Design review of a nanobody against sporulation protein YqfC

Target, YqfC from Caldicellulosiruptor: MKKSKTLKEVIQASQVPREIITNEPRITLIGEDEVVVENHKGLILYEEGLVKINTVRHPLYIKGSGLLIKKMDEEVMVISGRIRSIEYISLNEEKEK

Starting nanobody: EVQLQASGGGLVQAGGSLRLSCAASRSISDFNFMGWYRQAPGKQRELVASIFRGSFKNYPDSVKGRFAISRDNAENTVYLQMNSLKPEDTAVYYCNTVTRSGESFWGQGTQVTVSS

The predicted pose of the binder on its target:
Amino acid sequence: MKKSKTLKEVIQASQVPREIITNEPRITLIGEDEVVVENHKGLILYEEGLVKINTVRHPLYIKGSGLLIKKMDEEVMVISGRIRSIEYISLNEEKEK
Amino acid sequence: EVQLQASGGGLVQAGGSLRLSCAASRSISDFNFMGWYRQAPGKQRELVASIFRGSFKNYPDSVKGRFAISRDNAENTVYLQMNSLKPEDTAVYYCNTVTRSGESFWGQGTQVTVSS
């Protein structure tokens, strides 16, 4: 009976979520006043109106006012403040603007 | 309210070392974030080392393993030890702190020049 082999193959193919393997950044906006960034690659810039965060993608720009990093470790960064925008912007595109 | 004074810059040959100091006018144990930035002519200011709440240190890949941030609470001073310096490390270096209430303060820059 071949059903057990097919079931094992399906289970094995789905064991590990893609984002764990790829270290994709995960960005959670809570209301308009807190952003949680998971799987970051470090801080690039920390100013009252702009926090730039490195990722495996393009740099992440969190723009607003009163920005305060409330937590930061190797996996998670929590930023509070008045959040106006969250954007991926390349360094070349920023220089042109 | 918080005055930061950066010092220790200078001219050094490639492969050499420098230690930058950032002296604060009040206790650094109260700060949420302390960091070192640099800016070369024609480039954007970039963070090269930081300490978050005295425990988590952060470095970009371009300086990781070569630069080390540290602090001395008794002297209210943050240091940047820069080793294996390269010409591309040439820049004005600035220290910065953000208090637990979110106020940000900057020191004057100190020039670091690395000759080939």

The site centred on target residues 42 to 48 and 66 to 74, two stretches of strand and loop rich in hydrophobic side chains. At the start, binder F33, F52 and F56 all lay against target M72, binder F33 and V98 met target Y46, and framework residues Y37 and L47 covered target L43 to L45. Binder N32, Y37 and N58 hydrogen bonded to the target backbone at I69, Y46 and L43, respectively.

All structures and outcomes here were computed from models of the interface, not measured. Each step made replacements in the parent, the best design up to that point. Residues are the binder's unless marked as the target's, and numbering is sequential along each chain, with no antibody scheme.

Step 1. With N to Y at position 32 and F to R at position 56, predicted affinity went down sharply. N32 in CDR1 had bonded to the backbone of target I69, and F56 in CDR2 had rested on target M72, D73 and E74. The variant could not be placed reliably. Arginine might seem suited to those acidic residues, but it did not rescue this pair.

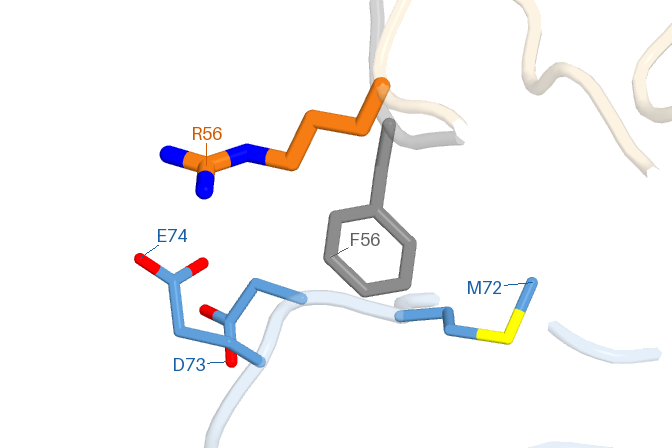
F to R at position 56, overlaid on the parent's pose near target M72, D73 and E74, with the old side chain gray, the new one orange and the target blue. These views use one predicted model apiece and draw its polar contacts as dashes; the discussion ignores those that don't recur across predictions.

Step 2. Under S to G at position 55 and G to A at position 102, the modelled interaction was favoured. Position 55 in CDR2 made no lasting contact either way. In CDR3, G102 had only grazed target L68, whereas A102 settled against target G66. N32 also gained contact with target L68, while F52 lost target K71. The added methyl group may have filled a small gap, though glycine could also have eased the CDR2 turn. Both replacements were carried forward.

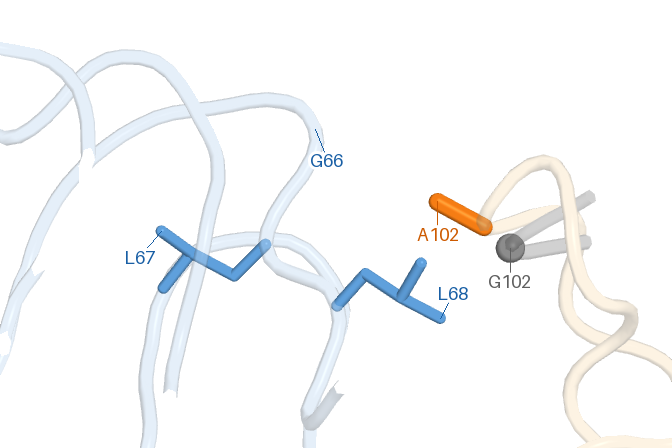
G to A at position 102, with target G66, L67 and L68.

Step 3. For F to Y at position 33 and F to N at position 52, predicted binding was much lower. F33 had lain on target L43 and Y46, and F52 on target I69 and M72. No dependable pose emerged. Both replacements brought polar groups to a greasy patch, where shedding water was probably costly.

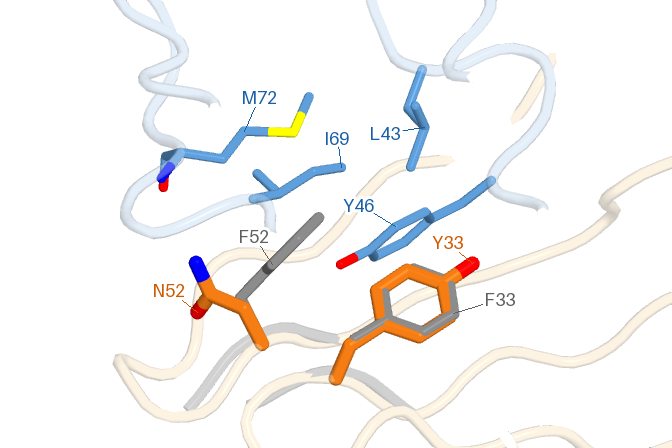
F to Y at position 33 and F to N at position 52, overlaid on the parent's pose with target L43, Y46, I69 and M72.

Step 4. With N to H at position 32 and F to T at position 56, expected affinity fell steeply. The binding pose became uncertain. Histidine may not have reproduced the bond from N32 to the backbone of target I69, and threonine offered much less surface than F56 to target M72, D73 and E74.

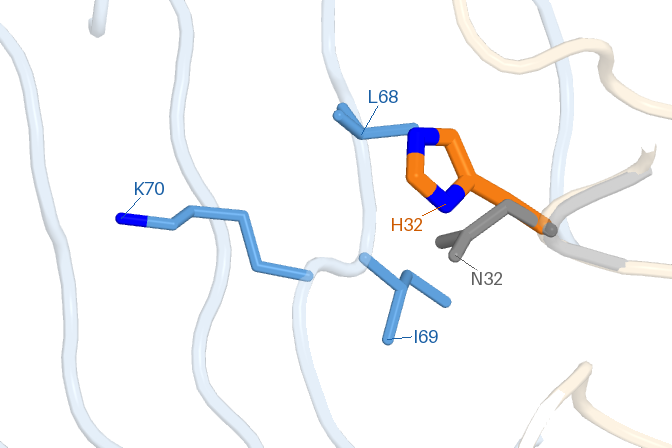
N to H at position 32, overlaid on the parent's pose with target L68, I69 and K70.

Step 5. Under F to G at position 52 and T to D at position 99, the computed interaction was strongly disfavoured. The model found no convincing placement. T99 in CDR3 had only brushed target L68, so removing the ring that covered target I69 and M72 seemed the likelier cause.

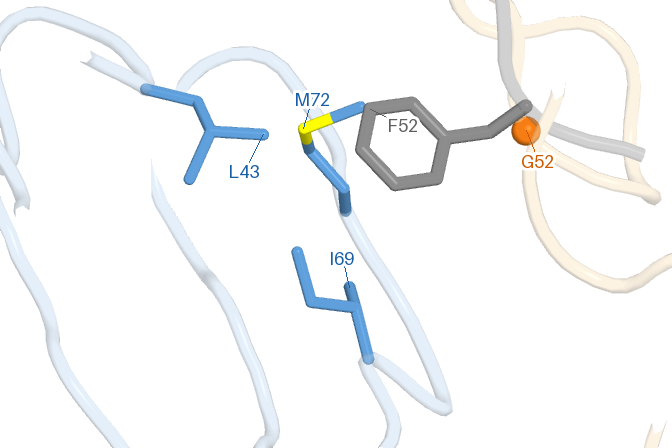
F to G at position 52, with target L43, I69 and M72.

Step 6. For F to H at position 56 and R to Y at position 100, modelled binding was far lower. H56 still lay on target M72, D73 and E74, and Y100 skimmed target L68 as arginine had. The contacts therefore did not explain the loss, although a smaller, more polar ring may have covered the methionine less well.

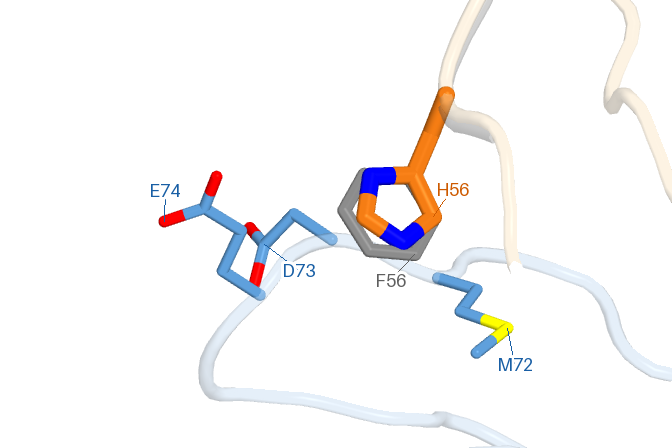
F to H at position 56, with target M72, D73 and E74.

Step 7. With F to L at position 33 and F to M at position 56, predicted affinity dropped a long way. L33 kept target L43 and Y46, and M56 kept target M72, D73 and E74. F52 even regained target K71, and R53 bonded to the backbone of target K70. Hydrophobic character alone was apparently insufficient, and the breadth of one or both flat rings may have mattered.

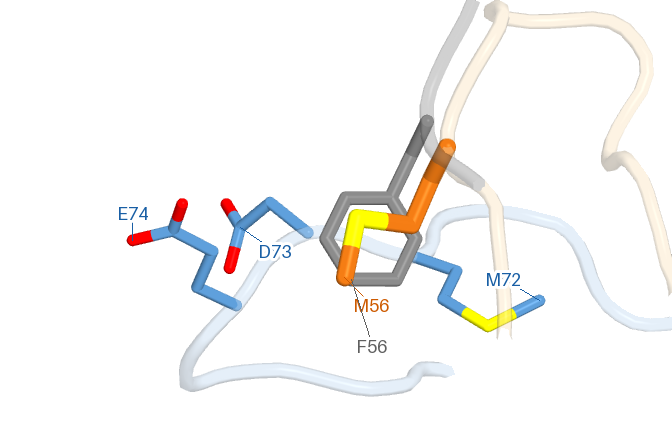
F to M at position 56, with target M72, D73 and E74.

Step 8. Under T to M at position 99 and A to M at position 102, the predicted interaction was disfavoured. Position 99 stayed at the fringe of target L68, while M102 reached that leucine as well as target G66. The extra contact brought no net benefit, perhaps because long, flexible side chains are costly to hold in place.

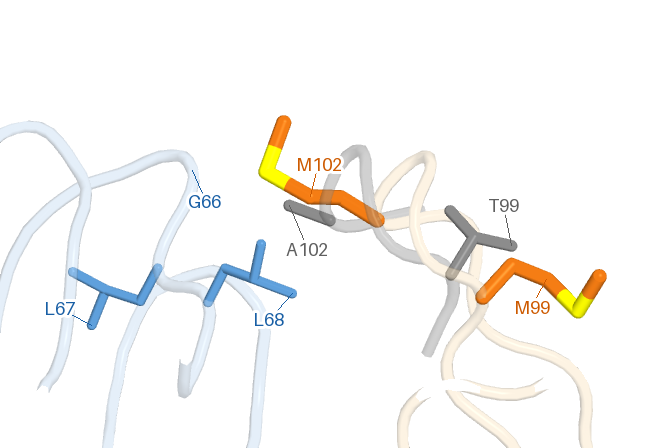
T to M at position 99 and A to M at position 102, with target G66, L67 and L68.

Step 9. For F to H at position 56 and V to W at position 98, expected binding was much lower. The complex had no reliable pose, although H56 had allowed one in step 6. This suggested that tryptophan was too bulky for the space V98 occupied against target Y46.

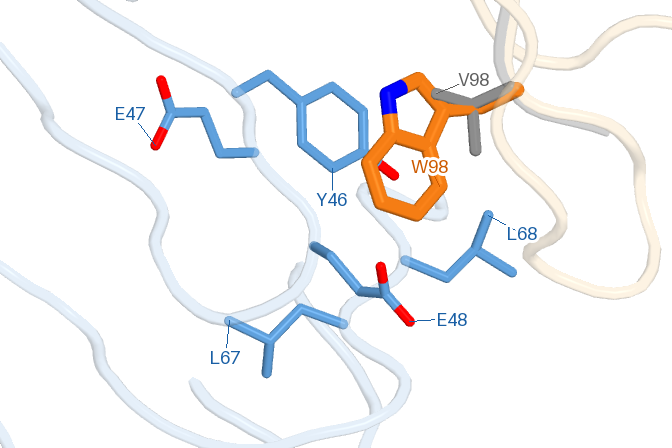
V to W at position 98, overlaid on the parent's pose with target Y46, E47, E48, L67 and L68.

Step 10. With N to Y at position 32 and F to I at position 52, computed affinity went down heavily. The variant's position on the target was left unresolved. Tyrosine replaced the compact amide that bonded to target I69, and branched isoleucine replaced the ring over target I69 and M72. Either could have spoiled the fit.

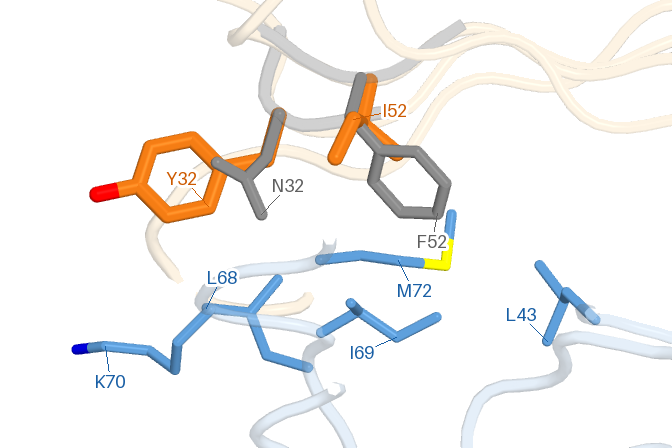
N to Y at position 32 and F to I at position 52, with target L43, L68, I69, K70 and M72.

Step 11. Under S to K at position 50 and F to Y at position 52, the modelled interaction was strongly disfavoured. No trustworthy pose was found. S50 in CDR2 had sat just within reach of target L43, so lysine may have forced a long, charged chain into a hydrophobic area. The hydroxyl of Y52 may also have lacked room near target I69 and M72.

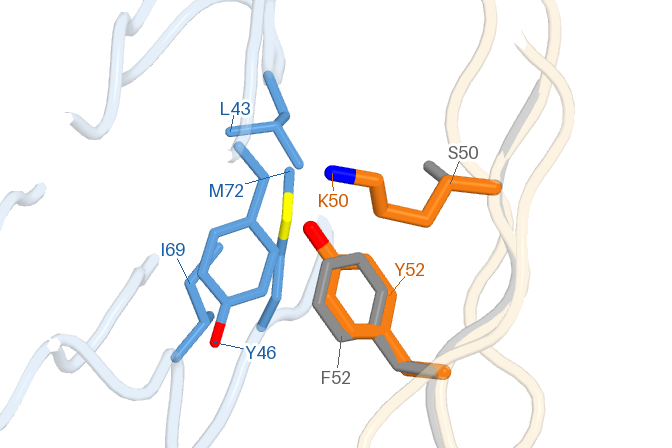
S to K at position 50 and F to Y at position 52, overlaid on the parent's pose with target L43, Y46, I69 and M72.

Step 12. For V to I at position 98 and R to N at position 100, predicted binding was about steady. I98 leaned on target Y46 as valine had, and position 100 remained marginal to target L68. There seemed to be room for one more carbon at 98, but the parent was retained.

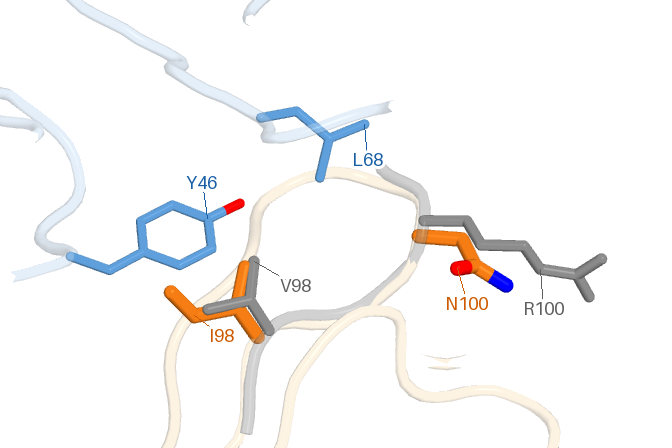
V to I at position 98 and R to N at position 100, with target Y46 and L68.

Step 13. With F to L at position 52 and N to R at position 58, expected affinity fell sharply. The model could not settle on a pose. N58 in CDR2 had bonded to the backbone of target L43 and touched target L43 and M72. Arginine may have crowded that spot, while leucine removed the neighbouring ring from target I69 and M72.

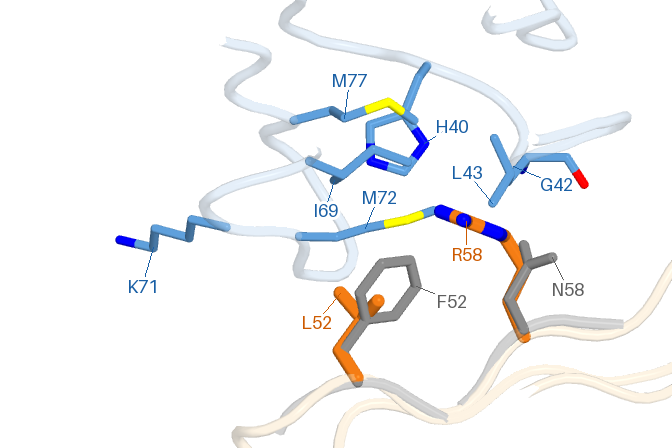
F to L at position 52 and N to R at position 58, overlaid on the parent's pose with target residues including G42, L43, I69 and M72.

Step 14. Under F to K at position 52 and T to V at position 99, the computed interaction was heavily disfavoured. Again the pose was unreliable. Valine was a mild change at the edge of target L68, so the likelier problem was a charge replacing the ring on target I69 and M72, close to target K70 and K71.

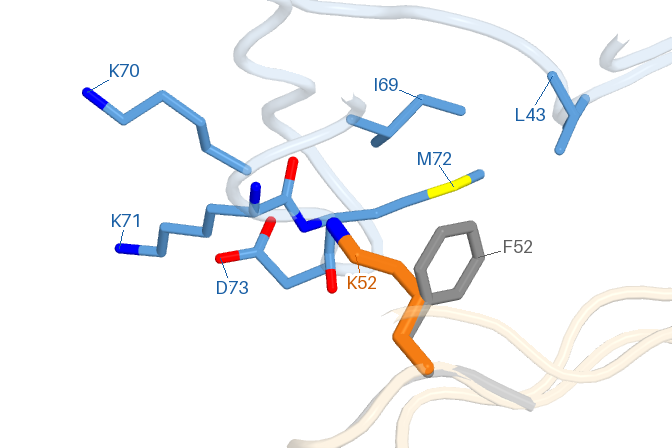
F to K at position 52, with target L43 and I69 through D73.

Step 15. For N to M at position 58 and V to I at position 98, modelled binding was essentially steady. M58 gave up the backbone bond to target L43 but lay against target G42, L43 and M72. I98 stayed on target Y46, to which N32 gained a hydrogen bond. The new contacts may have offset the lost bond, and the parent was kept.

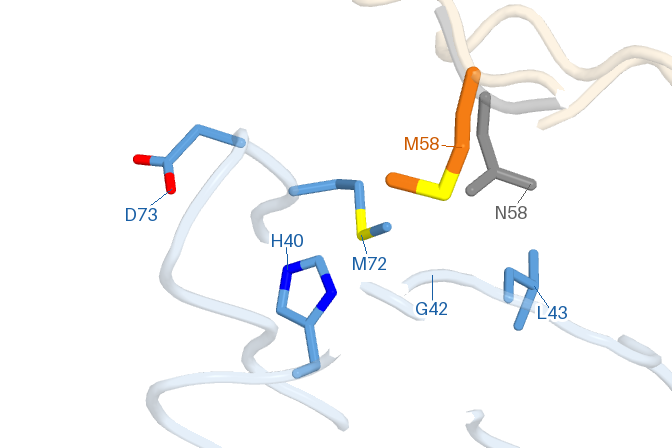
N to M at position 58, with target H40, G42, L43, M72 and D73.

Step 16. With N to D at position 58 and R to E at position 100, predicted affinity went up. D58 kept the backbone bond to target L43 and the contact with target M72, though it no longer packed against L43. E100 only grazed target L68. N32 bonded to target Y46, but that had also happened in step 15 without a gain. The contacts left the result largely unexplained, though added negative charge may have suited the target's lysines. Both replacements were carried forward.

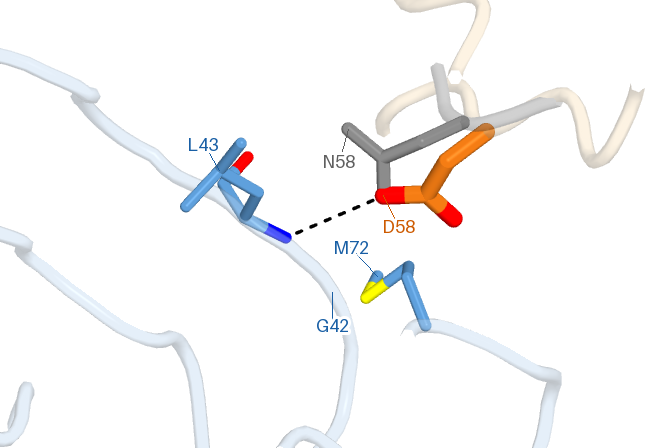
N to D at position 58, with target G42, L43 and M72.

Step 17. Under T to Y at position 99 and E to F at position 100, the modelled interaction was disfavoured. Neither ring made more than glancing contact with target L68. Meanwhile N32 lost its bond to target Y46, and A102 lost a contact with target L68, suggesting that the added bulk had shifted CDR3.

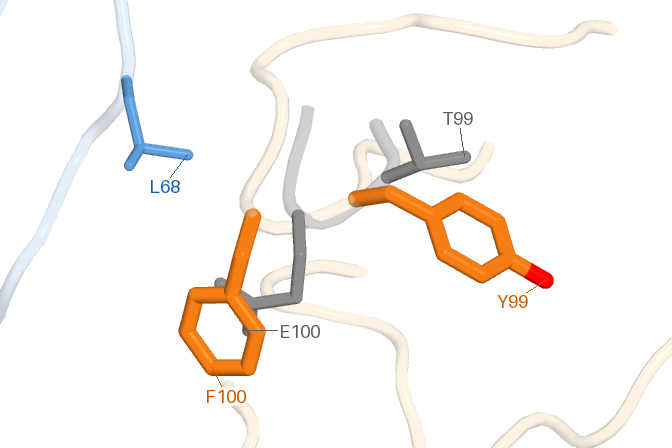
T to Y at position 99 and E to F at position 100, with target L68.

Step 18. For N to D at position 32 and D to T at position 58, expected binding was far lower. D32 lost the bonds to target Y46 and the backbone of target I69, and scarcely reached target L68. T58 kept target M72 but lost the bond to target L43. Unlike asparagine, aspartate has no side-chain hydrogen bond donor, which may explain the losses at 32.

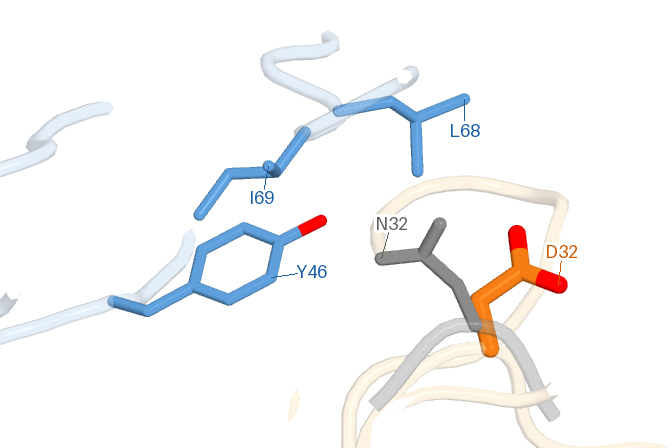
N to D at position 32, with target Y46, L68 and I69.

Step 19. With F to I at position 33 and F to L at position 56, computed affinity went down steeply. I33 kept target Y46 but lost target L43, and L56 kept target M72 and D73 but lost target E74. A new contact between S104 and target E47 did not compensate. The smaller side chains apparently covered too little of the site.

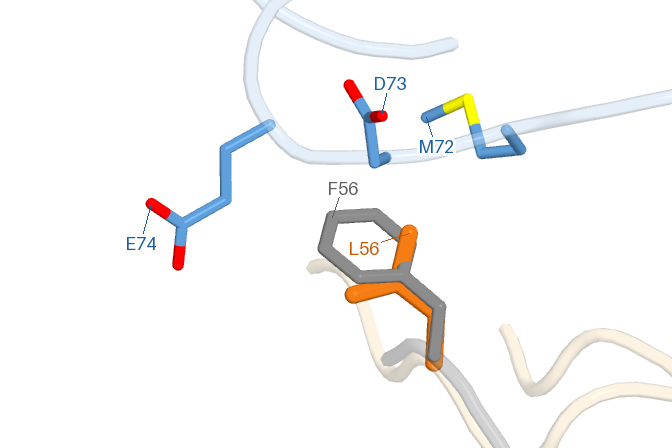
F to L at position 56, with target M72, D73 and E74.

The best design came from step 16 and was predicted to bind far better than the start, with a confidently modelled interface. It carried S to G at position 55, N to D at position 58, R to E at position 100 and G to A at position 102.

Final nanobody: EVQLQASGGGLVQAGGSLRLSCAASRSISDFNFMGWYRQAPGKQRELVASIFRGGFKDYPDSVKGRFAISRDNAENTVYLQMNSLKPEDTAVYYCNTVTESAESFWGQGTQVTVSS

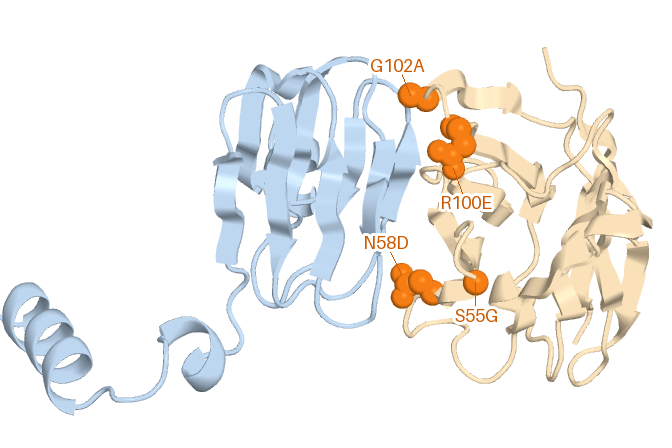
The whole final complex, with the target pale blue, the binder pale orange and side chains that differ from the start as orange spheres.

Replacements were always paired, so advice on any single position is an inference. The predictions favoured phenylalanine at 33, 52 and 56, covering target L43, Y46, I69 and M72 and extending to target D73 and E74. Every variant that changed one of these rings fared far worse, as did every variant lacking N32, the small amide that bonded to target Y46 and I69. The framework also carried part of the final interface, with Y37 on target L45 and Y46, L47 on target L43 and I44, and R45 in a salt bridge with target E47. These three were never varied.

Elsewhere, the predictions favoured modest side chains: aspartate at 58 by the backbone of target L43, valine or isoleucine at 98 against target Y46, and alanine at 102 against target G66 and L68. Glycine at 55 and glutamate at 100 accompanied the gains with little or no contact. They argued against long basic residues at 50 and 58, tryptophan at 98, and extra hydrophobic bulk at 99, 100 and 102.